Reading the interface between a minibinder and a Bifidobacteriaceae endonuclease

The starting design is a 71-residue minibinder that sits with its first strand paired to a strand of its target, an endonuclease from Bifidobacteriaceae.

Starting design: MAKLWYGNSGYILEMEKDGKEYEFWYNANEDLWKVFIDGEEISINDVKKNPEYRKVFEEAEKIIKEKIKKR

Target: MIAGIGCDVVNVADFAQQMQDGNGWRSLFSTRELRQCAMRANAKNDSQAIHIAARWAGKEAVIKAWCEAMSTLGLQYPYTLDNTPWASIEILDDSHGCPSVLLSEDVNQKLLESLHAPEATNPQEFASVNRVDGIYGVDGVNRPNWHVSLSHDGLVQNSSAIALAFVVLELREF

Computed backbone of the complex, before any changes:
């Protein structure tokens, strides 16, 4: 079932200006994300900024989908604006060149905890929560599954370029 | 120390061994591996032919496949 949906739009010219103003943006991405962005830019003979902006939109959309799921369930989203681990939420091309979401082990743990134990603060309480239906599933059998689509249009040179991401958080039964 | 990332059916395991940084990318649906050593992609066939790389790959494969069994 769909647990949450997130969408984000990035003005690429504004994002490119931030990239030129300093190096703070680099902490938002992993080295392998930036490597793939460079590869895409070379393959398409366009700006790396478009591809980086699209992945930034992807990360924002992941957070929005997660926050919607928490809001719908009456549960607590585990991060704040200041402590969101952006580089640990990766938007990477899979073996077919399609964008995909990968989470660090720590972030994946936070996701699973947020979906299964609204009042629990330790893994042992998480493991003991039994649900037979809904988002939690039977004994935590439901597994988060991410869907992401990225798009962009326009020219970076004239401030018309936009990058867009659409994310669905699905809970699948096993 | 090994660090693991989780996707739907994709996994990335980072390992440091003898001053080299390894990334093992695994697609569980296709049973396909990608390997990066110090940021450079090395074919899985070349990884298996190099005794040093093969040893690290065998460790990474064990770690990832045990995690898949537990999910």
């Amino acid at each position: 079932m769909i647990a949450g949906i997130g969408c984000d739009v990035v003005n690429v010219a504004d994002f490119a200006q931030q990239m030129q103003d300093g190096n703070g943006w680099r902490s938002l991405f992993s080295t392998r994300e930036l490597r793939q962005c460079a590869m895409r830019a070379n393959a398409k003979n366009d700006s790396q900024a478009i591809h980086i902006a699209a992945r930034w939109a992807g990360k924002e959309a992941v957070i929005k989908a997660w926050c919607e799921a928490m809001s719908t369930l009456g549960l607590q989203y585990p991060y704040t604006l200041d402590n969101t681990p952006w580089a640990s939420i990766e938007i990477l091309d899979d073996s077919h060149g399609c964008p995909s979401v990968l989470l660090s082990e720590d972030v994946n743990q936070k996701l699973l905890e947020s979906l299964h134990a609204p009042e629990a603060t330790n893994p042992q309480e998480f493991a003991s929560v039994n649900r037979v239906d809904g988002i939690y599933g039977v004994d935590g059998v439901n597994r988060p599954n991410w869907h992401v689509s990225l798009s962009h249009d326009g020219l970076v040179q004239n401030s018309s370029a936009i990058a867009l991401a659409f994310v669905v958080l699905e809970l699948r039964e096993f | 120390m090994a660090k693991l990332w989780y996707g739907n059916s994709g996994y990335i395991l980072e390992m440091e061994k003898d001053g080299k940084e390894y990334e093992f990318w695994y697609n569980a649906n296709e049973d396909l591996w990608k390997v990066f050593i110090d940021g450079e992609e090395i074919s899985i066939n070349d990884v298996k032919k190099n005794p040093e790389y093969r040893k690290v790959f065998e460790e990474a494969e064990k770690i990832i496949k045990e995690k898949i069994k537990k999910r």

Nothing here is measured; all structures and effects on binding are a model's predictions.

Binder L4 and Y6 make backbone hydrogen bonds to target E105 and L103, while binder W5 rests against target E90, L102, L103 and S104. Binder I12, E14, E23 and W25 gather around target R32, and binder E23 and F36 meet target R35. From the binder's loops, N8 reaches target N145 and W146, and E30 reaches target S95 and H96. Every substitution below is in the binder, and each candidate is built from and compared with the best design so far.

1. Problem: What does L4K/W5L/E23D do to the starting design? Solution: The modelled interface deteriorates sharply. The binder cannot be placed reliably, so there are no new contacts to read. Shrinking the side chains that cover the target strand and pair with target R32 and R35 may remove too much support.

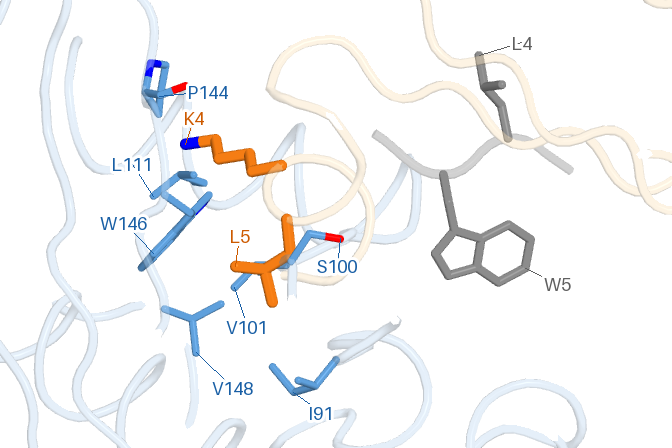
W5L and L4K are overlaid on the earlier pose near target V101, L111 and W146, with old side chains gray, new ones orange and target residues blue. Each close-up shows one of several predicted models, with close polar atoms joined by dashes; the text goes by what most predictions agree on, which may be fewer bonds.

2. Problem: How does I12N/F36H fare? Solution: It is far inferior by the score. Binder N12 still touches target L102 but trades packing against target R32 for a hydrogen bond, and binder H36 loses target R35. The binder shifts, gaining some contacts while losing loop hydrogen bonds to target N145 and H96. The arginines' long hydrocarbon stems may prefer nonpolar neighbours.

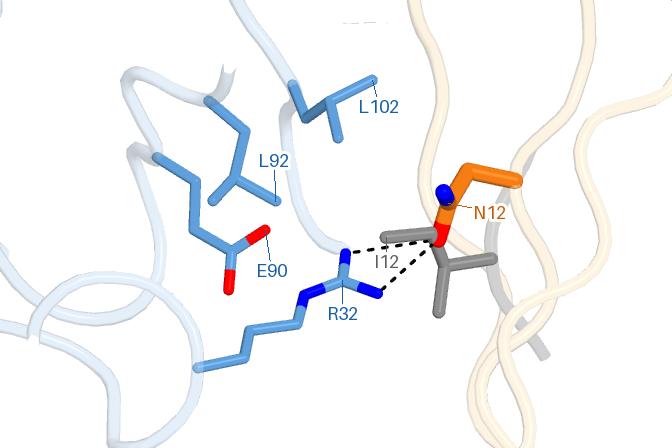
I12N is shown with target R32, E90, L92 and L102.

3. Problem: What follows from Y6F/I12V/E23D? Solution: The predicted effect is strongly negative. Binder F6 keeps the tyrosine's contacts, but V12 no longer reaches target R32, D23 loses the salt bridge to target R35, and the binder moves. The lost reach of these shorter side chains is a plausible cause.

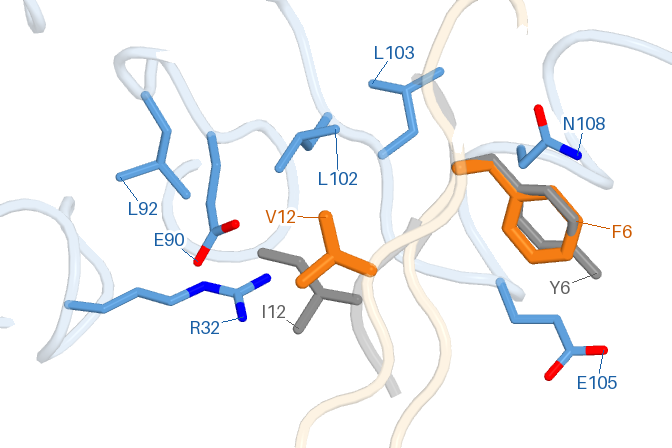
Y6F and I12V appear beside target R32, L102, E105 and N108.

4. Problem: Does I12M/E14V change the prediction? Solution: The candidate is about level by the score, and the starting design stays. Binder M12 keeps target R32 but loses target L102, while V14 gives up the salt bridge to target R32. New hydrogen bonds from binder W5 and Y6 to target E90 and N108 may compensate, or that bridge may matter little.

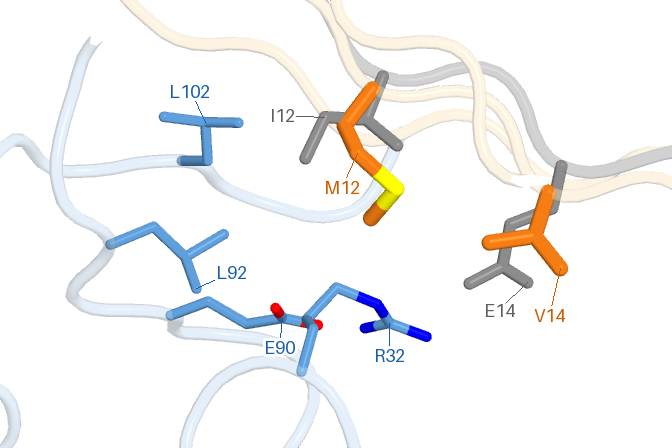
I12M and E14V are drawn with target R32, E90, L92 and L102.

5. Problem: What is the effect of I12F/E14N/F36Y? Solution: It is predicted to impair binding. Binder F12 adds contact with target L92, but N14 offers target R32 a hydrogen bond in place of a salt bridge, and Y36 lets go of target R35. Since candidate 4 tolerates losing that bridge, the new rings are likelier suspects.

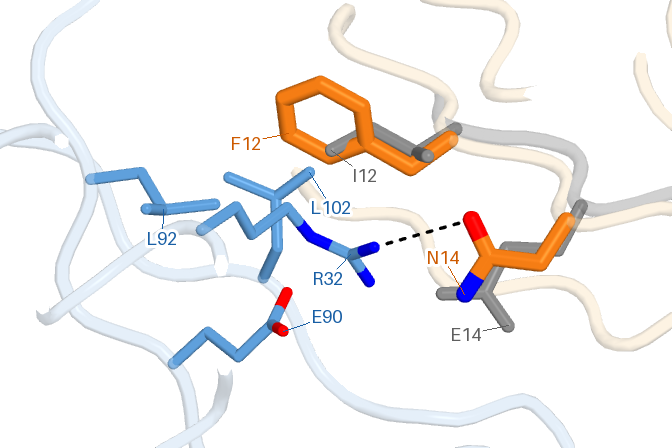
I12F and E14N are shown near target R32, L92 and L102.

6. Problem: Where does N8G/E23N leave the design? Solution: The modelled interface deteriorates greatly. Binder G8, with no side chain, loses hold of target R143, N145 and W146. Neutral binder N23 hydrogen-bonds to target R32 but cannot form salt bridges with the arginines. The binder shifts, perhaps because separate anchors loosen together.

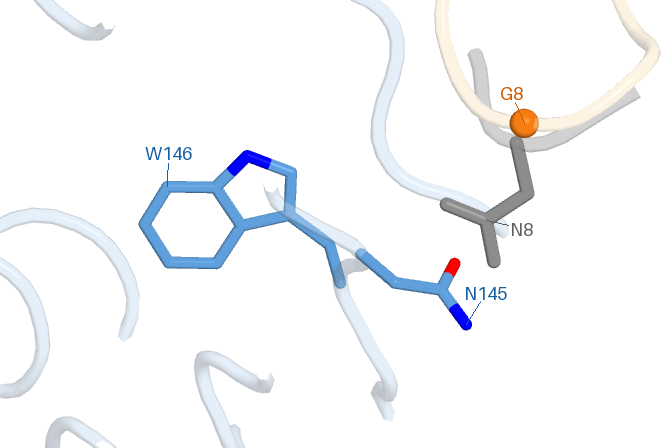
N8G is shown with target N145 and W146.

7. Problem: How does W5F/Y6V compare? Solution: It is superior by the score and becomes the best design so far. Binder F5 keeps the tryptophan's partners and also touches target R32. Binder V6 retains the backbone bond to target L103 but stops packing against target E105 and N108, while binder L4 and E14 gain packing against target E105 and R32, respectively. The smaller ring may fit more closely, though neither substitution is tested alone.

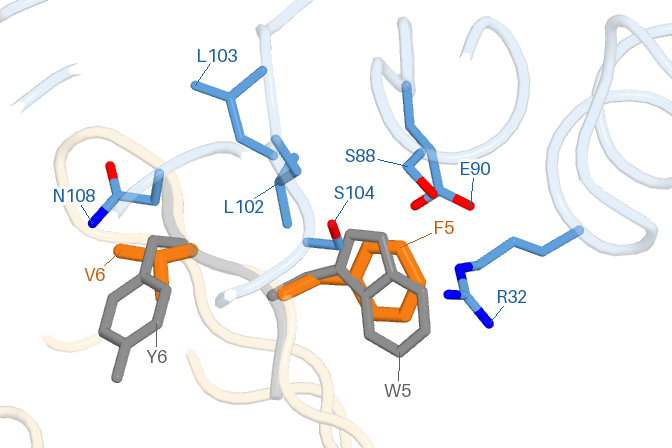
W5F and Y6V appear among target R32, E90, L103, S104 and N108.

8. Problem: What happens when L4I/E14H/N27D is added? Solution: Predicted binding is essentially unchanged, and the candidate is not kept. Binder I4 meets target E105 as leucine does, H14 replaces packing and a salt bridge at target R32 with a hydrogen bond, and D27 adds packing to an existing hydrogen bond with target S95. Again, the negative charge at binder position 14 seems dispensable.

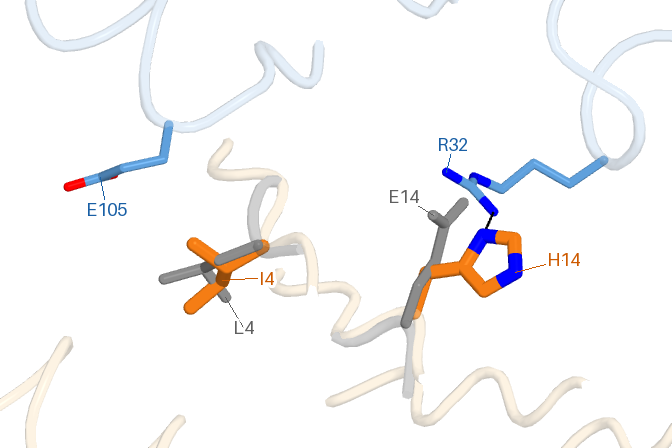
L4I and E14H are drawn with target R32 and E105.

9. Problem: What does F5Y/N8S/I12W bring? Solution: The predicted effect is heavily negative, and no dependable binding position emerges. Larger side chains at binder positions 5 and 12 might crowd target R32, and serine might fall short of target W146, but there are no contacts to confirm either idea.

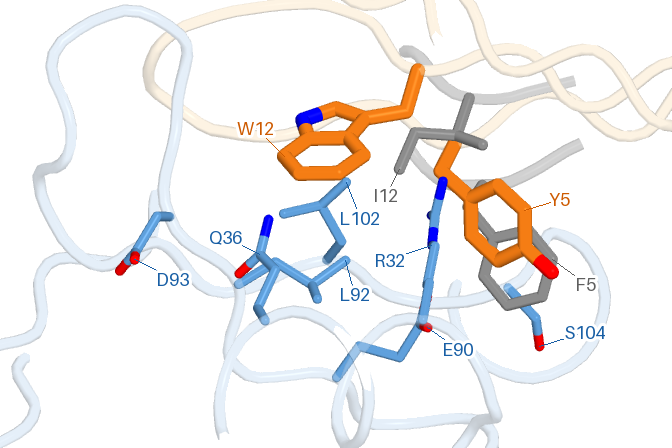
F5Y and I12W are shown with target R32, E90, L92 and L102.

10. Problem: How does the interface respond to V6Y/N27D/N45S? Solution: The modelled interface improves, making this the best design so far. Restored binder Y6 lies against target E105 and N108 and adds a backbone hydrogen bond to the latter. Binder D27 gains packing against target S95, S45 has no lasting target contact, and F5 slips off target L102. The tyrosine plausibly contributes, although its share is not isolated.

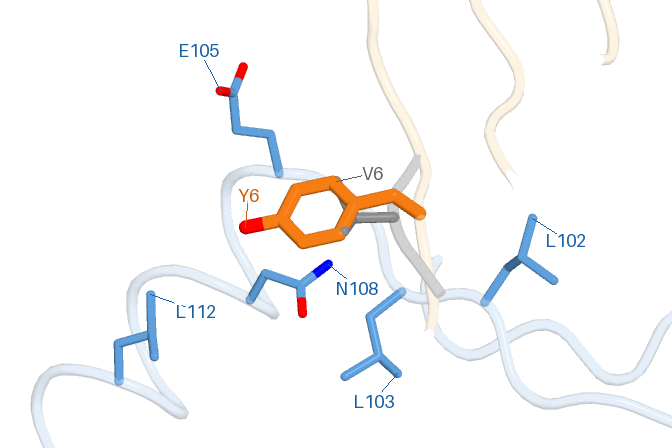
V6Y appears beside target L103, E105, N108 and L112.

11. Problem: What comes of F5W/F36S? Solution: This candidate is inferior by the score. Binder W5 adds contact with target S88, but S36 loses target R35. Binder L4 also loses its packing against target E105, and Y6 its hydrogen bond to target N108. The cost could come from uncovering the arginine, from the larger ring disturbing the paired strand, or both.

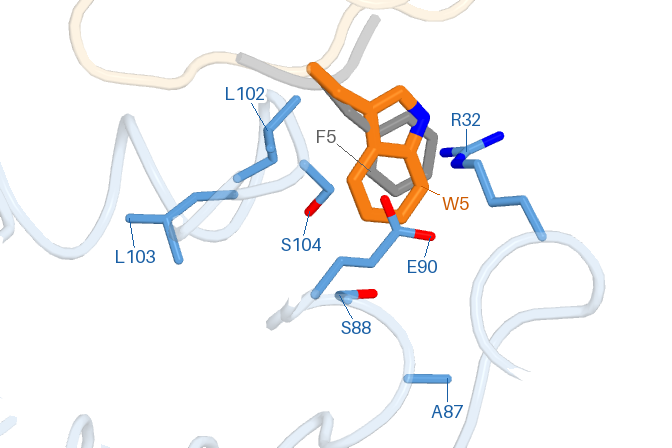
F5W is drawn among target R32, S88, E90 and S104.

12. Problem: What does L4N/R71K do? Solution: It is predicted to impair binding severely. Binder N4 keeps its contacts with target E105 and adds a hydrogen bond, while K71 only grazes the like-charged target R143. Binder Y6 loses its hydrogen bond to target N108, but the contacts do not readily explain so large a decline.

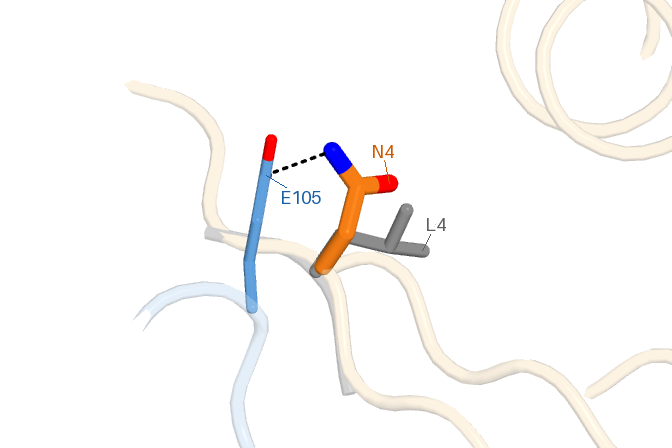
L4N is shown with target E105.

13. Problem: How does N8L/I12F turn out? Solution: By the score, it is far inferior. Binder L8 gains a backbone hydrogen bond to target R143 but loses both packing and hydrogen bonding at target W146. Binder F12 swaps target L102 for L92, and binder W25 moves from target R32 and L92 to D94 and S95. The missing amide and the rearranged packing may both matter.

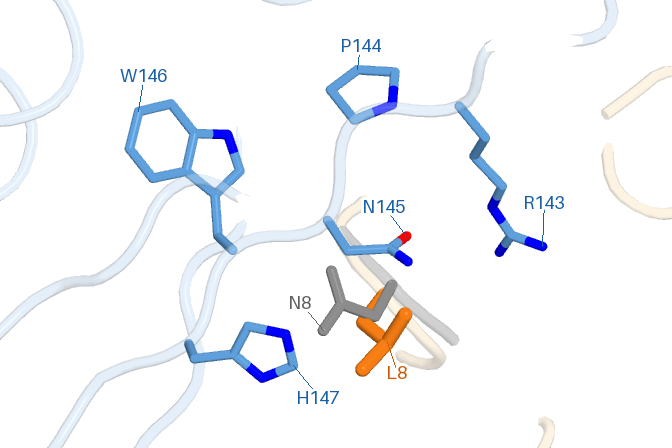
N8L appears with target R143, N145 and W146.

14. Problem: What is predicted for Y6Q/N8L/I12L? Solution: The modelled interface deteriorates drastically, leaving the binder's placement uncertain. Removing both the ring that meets target N108 and the amide that meets target W146 is a possible cause, though no contacts are available to check.

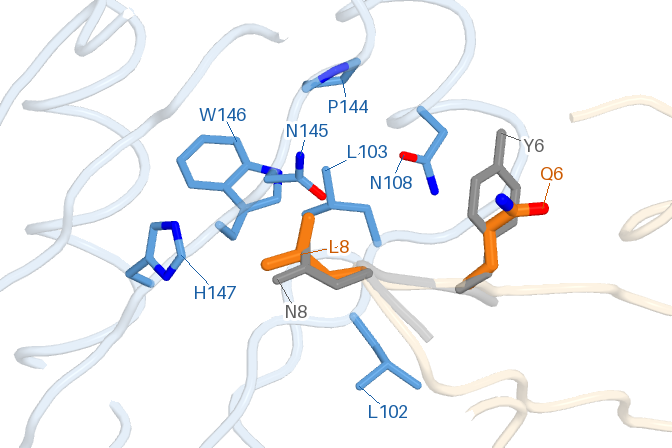
Y6Q and N8L are overlaid on the earlier pose near target L103, N108, N145 and W146.

15. Problem: What results from F5M/E14R/K67E? Solution: The predicted effect is large and negative, with no trustworthy arrangement of the complex. Judging from the earlier contacts, binder R14 would face target R32 and binder E67 would face target E105, turning salt bridges into likely repulsions. Binder position 5 also loses its ring.

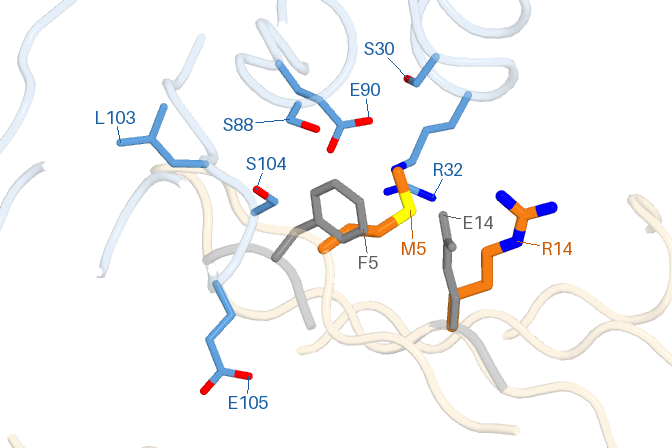
F5M and E14R are overlaid on the earlier pose near target R32, E90 and S104.

The best design overall is candidate 10, far superior to the start by the score and with a confidently predicted interface. It carries W5F/N27D/N45S, with position 6 returned to tyrosine.

Final design: MAKLFYGNSGYILEMEKDGKEYEFWYDANEDLWKVFIDGEEISISDVKKNPEYRKVFEEAEKIIKEKIKKR

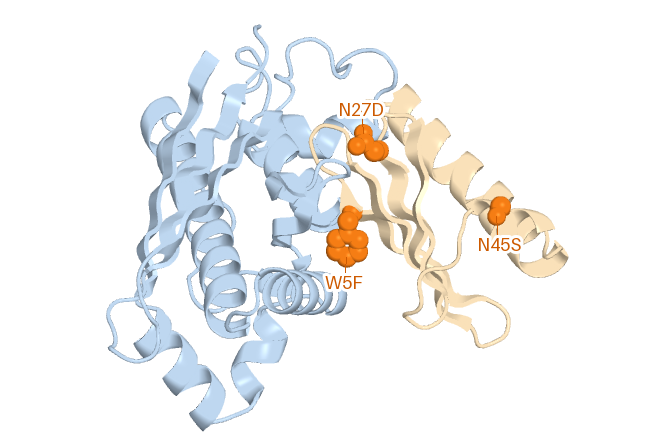
The final complex shows the target in pale blue, the binder in pale orange and side chains that differ from the start as orange spheres.

Because substitutions always come in groups here, the lesson for any single position is an inference. The predictions favor a binder strand paired with target L103 and E105, carrying leucine or isoleucine at position 4, phenylalanine at 5 and tyrosine at 6. They also favor polar binder residues facing the target's other segments: N8 at target W146, and D27 and E30 at target S95 and H96.

Around target R32 and R35, the predictions favor nonpolar cover from binder I12, W25 and F36, together with the charge and reach of binder E23. Binder position 14 appears to tolerate valine or histidine, and position 12 methionine. The changes to avoid, by these predictions, are replacing binder N8 or F36, shortening E23, making position 12 smaller or aromatic, and setting like charges opposite target R32 and E105.